# Shaping a minibinder against a bacterial SRPBCC protein

The surface our binder covers is a target helix, with neighbouring loops and strand residues beside it. The target is a bacterial SRPBCC family protein, and the binder is a helical miniprotein of 67 residues.

Target sequence: MTEFVMKAPFEVSADELWGTVGNWHRVDAFLPMITSCETTGGEPGANRHIRIEGGHWVKEELMRYEPEIRSYTYAILESSFPFRDYVATMKILEDPEGGCEFEWSCRFRPDGASEDEVIGIMEHFYSTGMAELGKLHSGTEATSGDAAQ

Starting binder: SSADQDATVDRLMGRLKGRRDDPGARERVEKLSPRVAAARKNPPSPKAAEIFLSLLIGELRRALAAQ

In silico complex, binder last:
């Protein structure tokens, strides 16, 4: 069983970041390689069907949804990627000094590629998501800079 | 194929390098070039290579479309 964790700080509030990260229906909002994202519902047991550039795909199940602590846990049931038994948690932690931290963690078993190769795939997805979240939330302090619409 | 994907990477990287008045394109090329070179020097398994190149091609196409 391989474990992988990525953490990134954000200057926006935990609630603002959770508004993006916590939307189980729209994980594509911060993962630009996703070409389609469809869900069967918003409660534990619901599925999420993801299509990815290059003909890759993922089918997921929502395991836990805990908005009170700004966290949800999901599993990958099937995918085109070389791993199995993937379970991940997205969690937003408040920073008492202001801002927040996004912790995205997973556990999995490599299957058809080495551990380092699968970690590289996870690192690519997680770092791309963290960077996109940074772009989406970098201008939230601006009240008038958005006047052009 | 992996060879076709490599050629596509080179072509898209060349198009980004050609954007003289786009500082974001230059920054993207400078960030990606060492990753491409390292992967070619120590290539991953064929399955992993296909995935990494597929994701990289998507990243390059999005960078070109962002103008």
């Amino acid at each position: 069983m391989t474990e992988f964790v990525m953490k990134a700080p954000f200057e926006v509030s935990a609630d603002e970041l959770w508004g993006t990260v916590g939307n189980w229906h729209r994980v594509d909002a911060f993962l630009p390689m996703i070409t389609s994202c469809e869900t069967t519902g918003g409660e534990p047991g619901a599925n999420r069907h993801i299509r990815i550039e290059g003909g890759h795909w993922v089918k997921e199940e929502l395991m836990r949804y805990e908005p009170e602590i700004r966290s949800y846990t999901y599993a990958i049931l099937e995918s085109s990627f070389p791993f199995r038994d993937y379970v991940a948690t997205m969690k937003i932690l408040e920073d008492p000094e202001g801002g927040c931290e996004f912790e995205w963690s997973c556990r999995f078993r490599p299957d058809g590629a080495s551990e380092d190769e699968v970690i590289g795939i996870m690192e690519h997805f997680y770092s791309t998501g963290m960077a996109e979240l940074g772009k989406l939330h970098s201008g939230t302090e601006a009240t008038s800079g958005d006047a052009a619409q | 194929s992996s060879a076709d994907q490599d050629a596509t990477v080179d072509r898209l990287m060349g198009r980004l390098k050609g954007r003289r008045d786009d500082p974001g394109a230059r920054e993207r090329v400078e960030k990606l070039s060492p990753r491409v070179a390292a992967a070619r020097k120590n290539p991953p398994s064929p399955k992993a290579a296909e995935i990494f190149l597929s994701l990289l091609i998507g990243e390059l196409r999005r960078a070109l479309a962002a103008q």

Every structure and every change in binding here is computed, not measured. Each step makes replacements in the binder and compares the result with the template, the best design so far.

## Helix 2 and the middle of helix 3

Problem: Up, down or flat: where does R35M send predicted binding?

Solution: Down. Arg35, in binder helix 2, only grazes target His124. With methionine the binder docks differently, and residue 35 brushes target Arg64 and Arg107. So faint an original contact hardly explains the change.

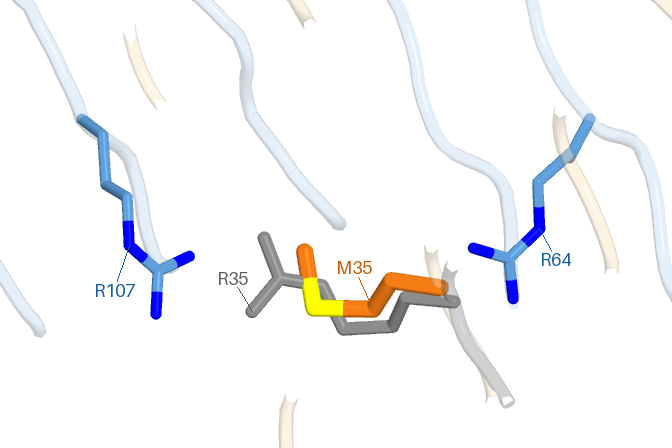
R35M near target Arg64 and Arg107, the old binder laid onto the new pose, with the old side chain gray, the new orange and target residues blue. These views use one predicted model apiece and draw its polar contacts as dashes; the description keeps to bonds found in a majority of the models.

Problem: How does R28L+F52P alter the modelled interaction?

Solution: It is greatly diminished, and no reliable pose emerges. Binder Arg28 sits near the like charge of target Lys135, while Phe52 has no steady contact. Proline probably disrupts helix 3, though the replacements are not separated.

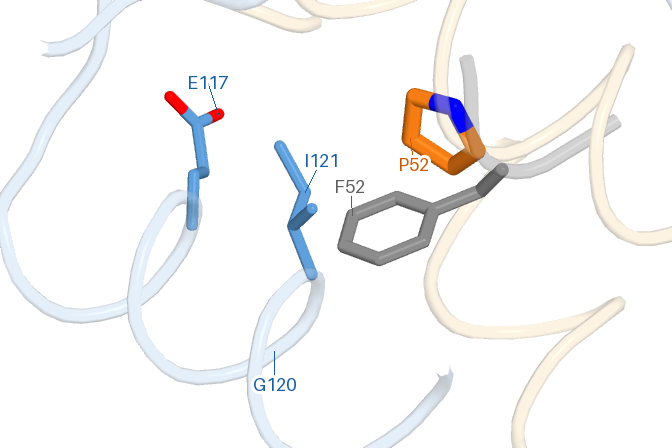
F52P with target Glu117, Gly120 and Ile121.

Problem: Would swapping the template for L55F improve predicted binding?

Solution: Yes, and it becomes the template. Leu55, midway along helix 3, rests against target His124 and Phe125. Phenylalanine keeps both and reaches Phe81 and Ile121, suggesting that the larger ring fills this hydrophobic patch better. Binder Phe52 now meets target Glu117, and binder Glu59 meets His124.

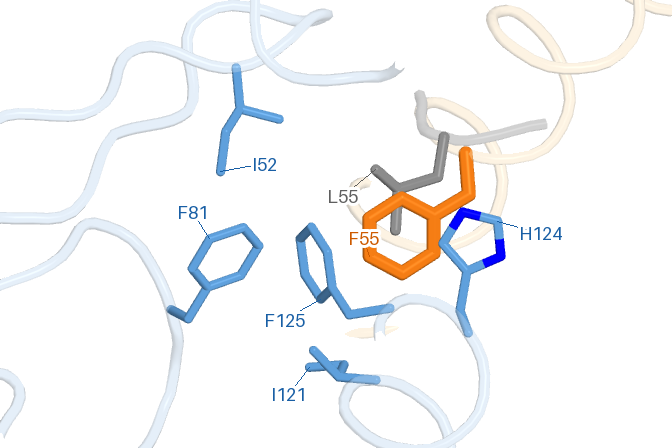
L55F among target Ile52, Phe81, Ile121, His124 and Phe125.

## The ends of helix 3 and their neighbours

Problem: What is the computed verdict on P34R+K47R?

Solution: Strongly beneficial, so both are carried forward. Residue 34 has no steady contact either way. Arg47, like lysine, hydrogen-bonds to the target's Ser80 backbone and lies against Pro82.

The gains come elsewhere: binder Asp22 and Lys31 form salt bridges with target Lys135 and Glu123, and Arg28 settles against target Thr128, although Ser45 loses its backbone bond to target Glu117. Removing proline may let helix 2 sit better, but neither replacement can claim the credit alone.

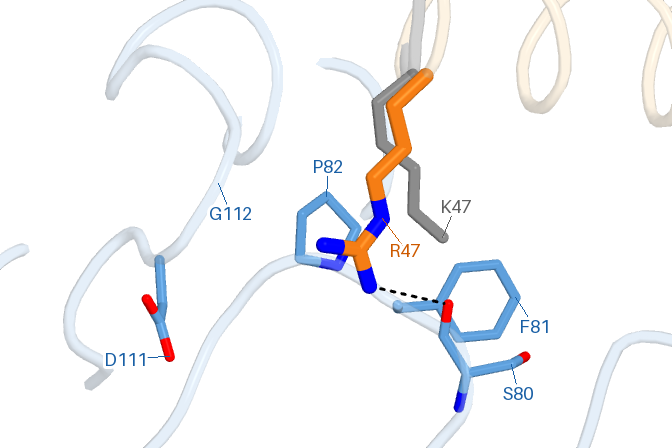
K47R beside target Ser80, Phe81, Pro82, Asp111 and Gly112.

Problem: Is E50A+R62L worth synthesizing for tighter binding?

Solution: No, it is predicted to bind far worse. Alanine gives up Glu50's hydrogen bond to target His56. Leucine still touches target Pro32 but loses Arg62's contact with Met33 and salt bridge with Glu53. Binder Arg35 and Ser54 also lose bonds to the target backbone. These polar losses plausibly add up.

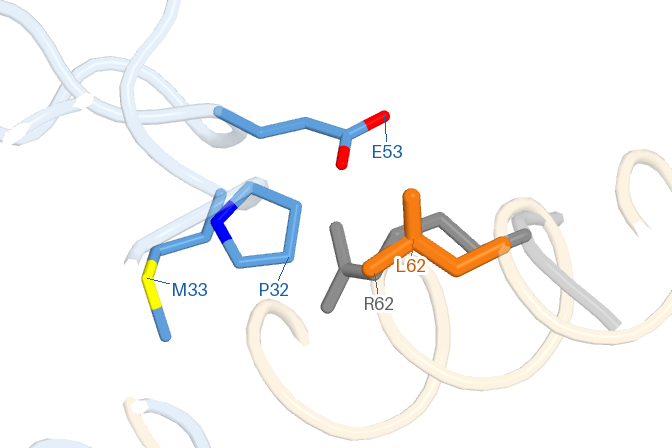
R62L with target Pro32, Met33 and Glu53.

Problem: Does A39N+R47H move predicted binding up, down or nowhere?

Solution: Far down. Asn39 hydrogen-bonds to target Glu117, which alanine only grazes, and His47 keeps arginine's contacts with target Ser80 and Pro82. However, binder Ser45 trades Glu117 for target Gly112 and Ala113, and Ser54 loses its bond to the target's Glu53 backbone. A new bond can apparently cost more than it brings.

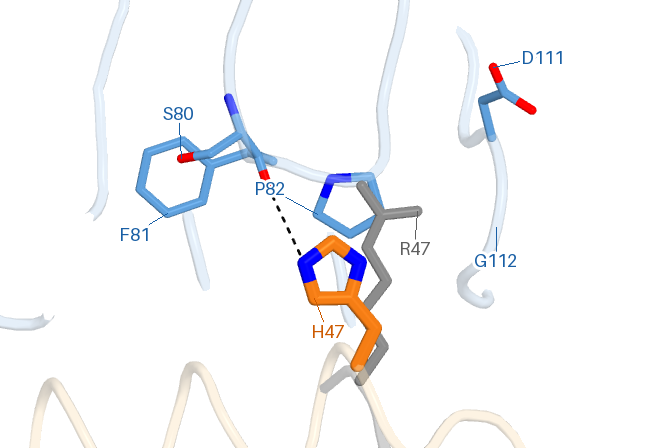
R47H beside target Ser80, Phe81, Pro82, Asp111 and Gly112.

## Around the target helix

Problem: What does F52I do to the modelled interaction?

Solution: It weakens it sharply, leaving no dependable pose. Binder Phe52 now covers target Glu117, Gly120 and Ile121. Glycine leaves a flat spot on a helix, which a ring probably covers better than a shorter, branched side chain.

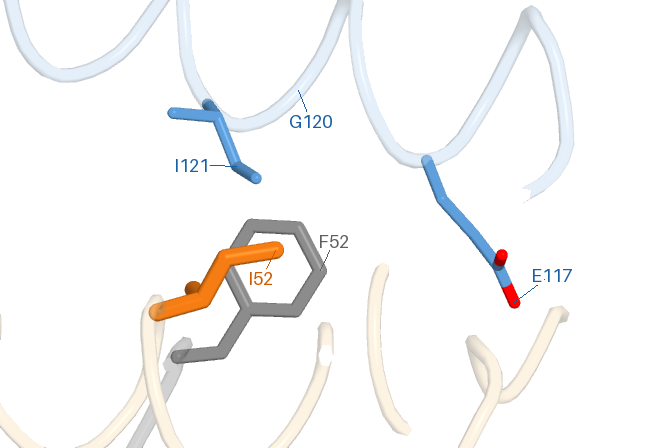
F52I facing target Glu117, Gly120 and Ile121.

Problem: Would E27S+S45D be a predicted improvement on the template?

Solution: No, a setback. Residue 27 makes no steady contact in either form. Ser45, in the loop before helix 3, hydrogen-bonds to target Glu117, whereas aspartate merely brushes Gly112, perhaps repelled by the glutamate. Binder Arg47 also loses its bond to target Ser80.

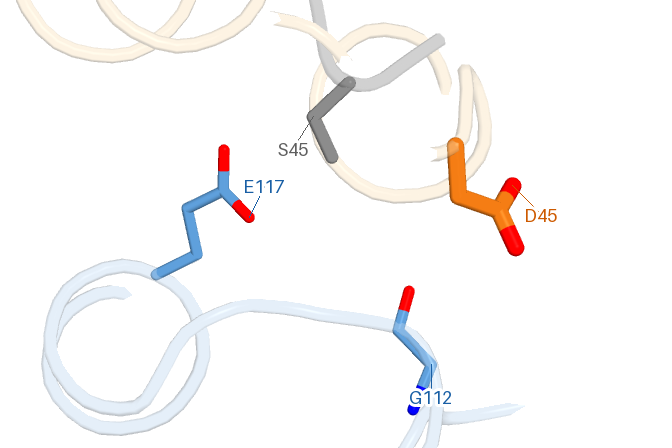
S45D near target Gly112 and Glu117.

Problem: How do the predictions judge R28A+L64I?

Solution: Severely detrimental. Residue 64 has no steady contact before or after, while Ala28 loses arginine's contact with target Thr128. The salt bridges from binder Asp22 and Lys31 vanish, as does Leu32's packing against target His124. Binder Pro44 and Ser45 gain contacts with target Glu117, but the helix 2 side seems to loosen.

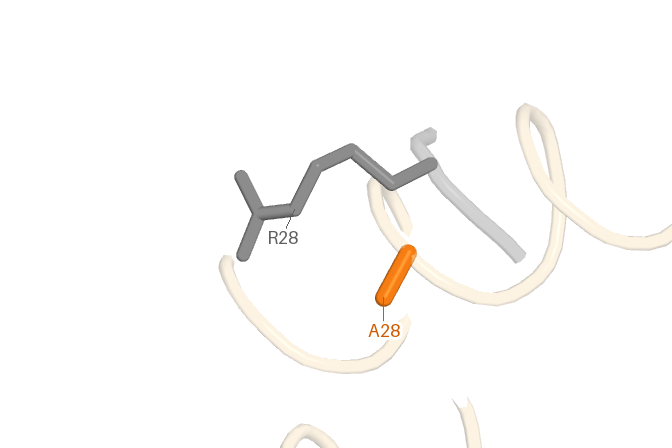
R28A, the old binder laid onto the new pose, with no target residue close enough to draw.

Problem: Is R35M worth making on the present template?

Solution: No, it is expected to bind far worse, and the pose becomes uncertain. Binder Arg35 now forms salt bridges with target Asp116 and Glu123, bonds to the Asp116 backbone and lies over Gly120. Uncharged methionine cannot serve that acidic pair, which may explain why the same replacement costs more than before.

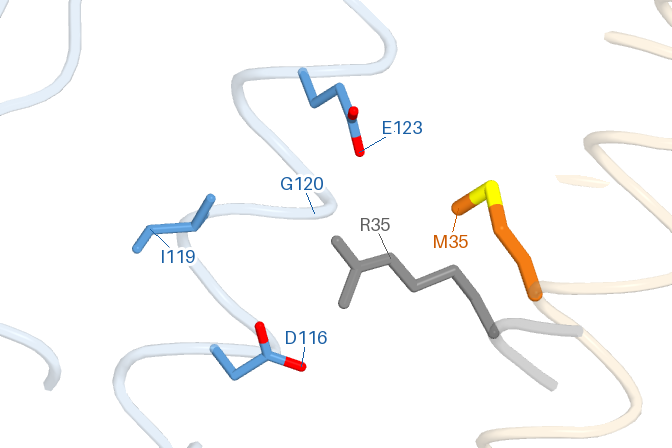
R35M, laid onto the earlier pose, with target Asp116, Ile119, Gly120 and Glu123.

## Along helix 3

Problem: Up, down or flat for predicted binding with E50D+I51Y?

Solution: Steeply down. The shorter Asp50 misses glutamate's bond to target His56. Tyr51 keeps isoleucine's packing against target His56, Phe81, Pro82 and Ile121 and adds a bond to the Ser80 backbone. But binder Arg47 loses its own bond there, and Arg35 lets go of target Asp116. Tyrosine may crowd its neighbours, though it is never tried alone.

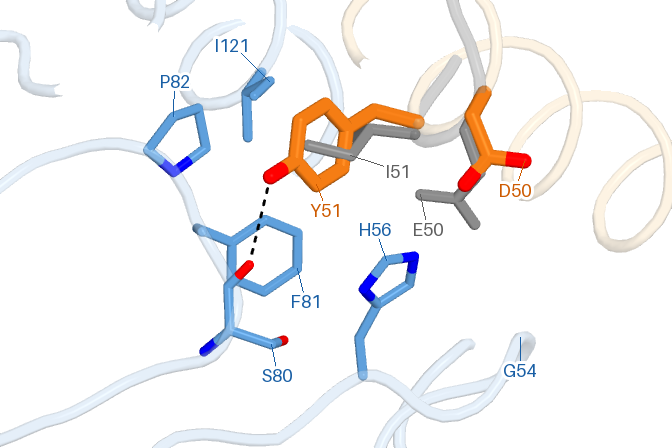
E50D+I51Y with target Gly54, His56, Ser80, Phe81, Pro82 and Ile121.

Problem: How does F52V+E59A change the computed interaction?

Solution: It is much diminished, with no trustworthy pose. The pair removes Phe52's ring from target Glu117, Gly120 and Ile121, and shortens the side chain touching target His124. Since isoleucine alone does similar damage at 52, valine is the likelier cause.

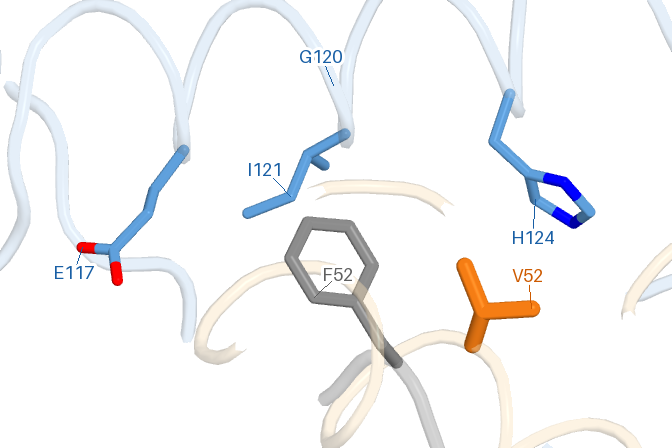
F52V facing target Glu117, Gly120, Ile121 and His124.

Problem: Would moving to G58S improve predicted binding?

Solution: No, it is a lateral change, and the template stays. Glycine scarcely reaches target Glu53, while serine packs against it and forms a hydrogen bond. Meanwhile, binder Glu50 and Ile51 lose target His56, and Ser54 loses the Glu53 backbone. Gains and losses appear to cancel.

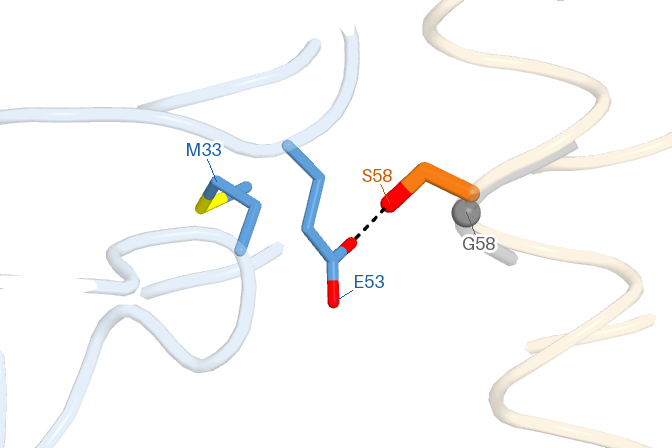
G58S beside target Met33 and Glu53.

## Helix 2 and the connecting loop

Problem: What is the predicted verdict on P23A?

Solution: Neutral, so it is not adopted. Neither proline nor alanine at this early position in helix 2 steadily touches the target.

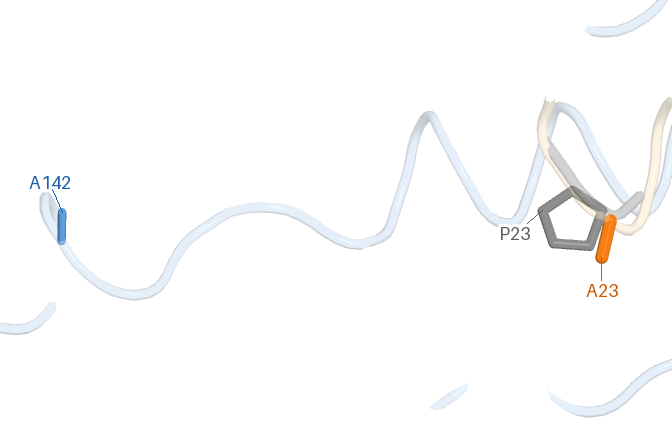
P23A with target Ala142.

Problem: Does R28N+S45I merit synthesis as a tighter binder?

Solution: No, predicted binding is far weaker, and no convincing pose is found. Asparagine is shorter than the arginine lying against target Thr128, and isoleucine lacks serine's hydroxyl for target Glu117. Either could be responsible.

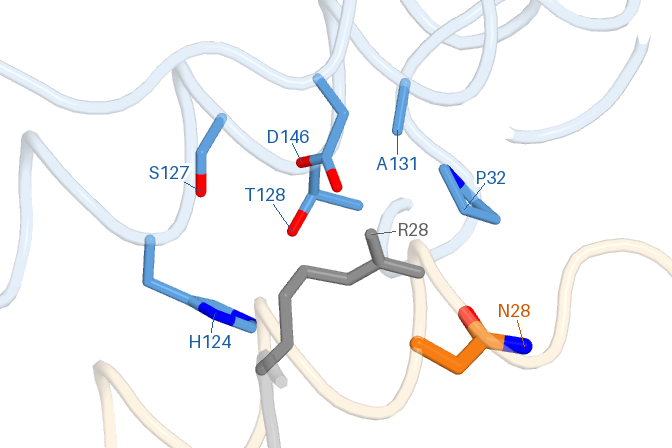
R28N, laid onto the earlier pose, with target Pro32, His124, Ser127, Thr128, Ala131 and Asp146.

Problem: Does S45P send predicted binding up, down or nowhere?

Solution: Far down. Proline touches target Glu117 but cannot donate serine's hydrogen bond. The pose shifts, separating binder Asp22 from target Lys135 and binder Arg28 from Thr128. This loop probably helps position the whole binder.

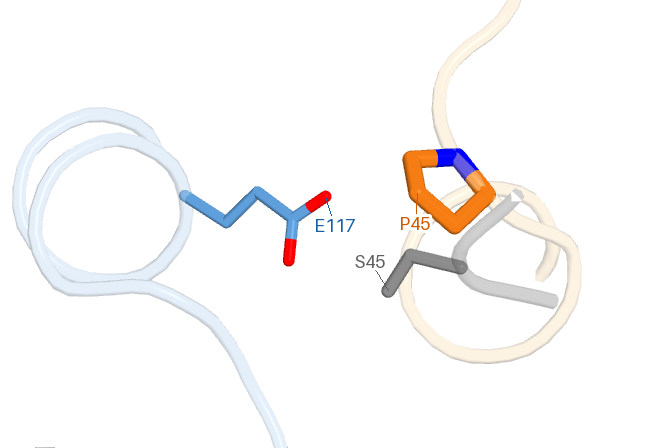
S45P against target Glu117.

## The whole interface

The best design carries P34R+K47R+L55F. It is predicted to bind far better than the start, with a confidently modelled interface.

Final binder: SSADQDATVDRLMGRLKGRRDDPGARERVEKLSRRVAAARKNPPSPRAAEIFLSFLIGELRRALAAQ

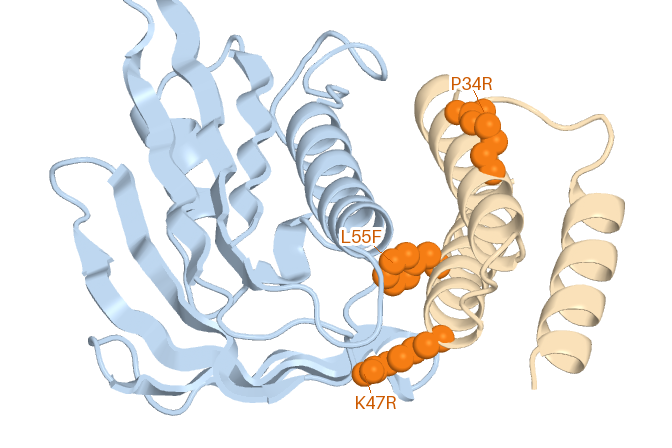
The final complex, target pale blue and binder pale orange, with side chains that differ from the start as orange spheres.

The predictions favor a hydrophobic centre on helix 3: Ile51 against target Phe81 and Pro82, Phe52 over Gly120, and Phe55 among Phe81, Ile121, His124 and Phe125.

Around it, they favor complementary polar side chains. Binder Arg35 and Lys31 serve the acidic target pair Asp116 and Glu123, and Ser45 offers a small hydrogen-bond donor to Glu117. On evidence from combined replacements, they also favor arginines at binder positions 28, 47 and 62, facing target Thr128, Ser80 and Glu53, and Asp22 opposite target Lys135. Binder Glu50 reaches target His56, though that bond can be traded without net loss.

They argue against losing the ring at 52, the charge at 35 or the serine at 45, and against adding a hydrogen bond at the expense of those already present.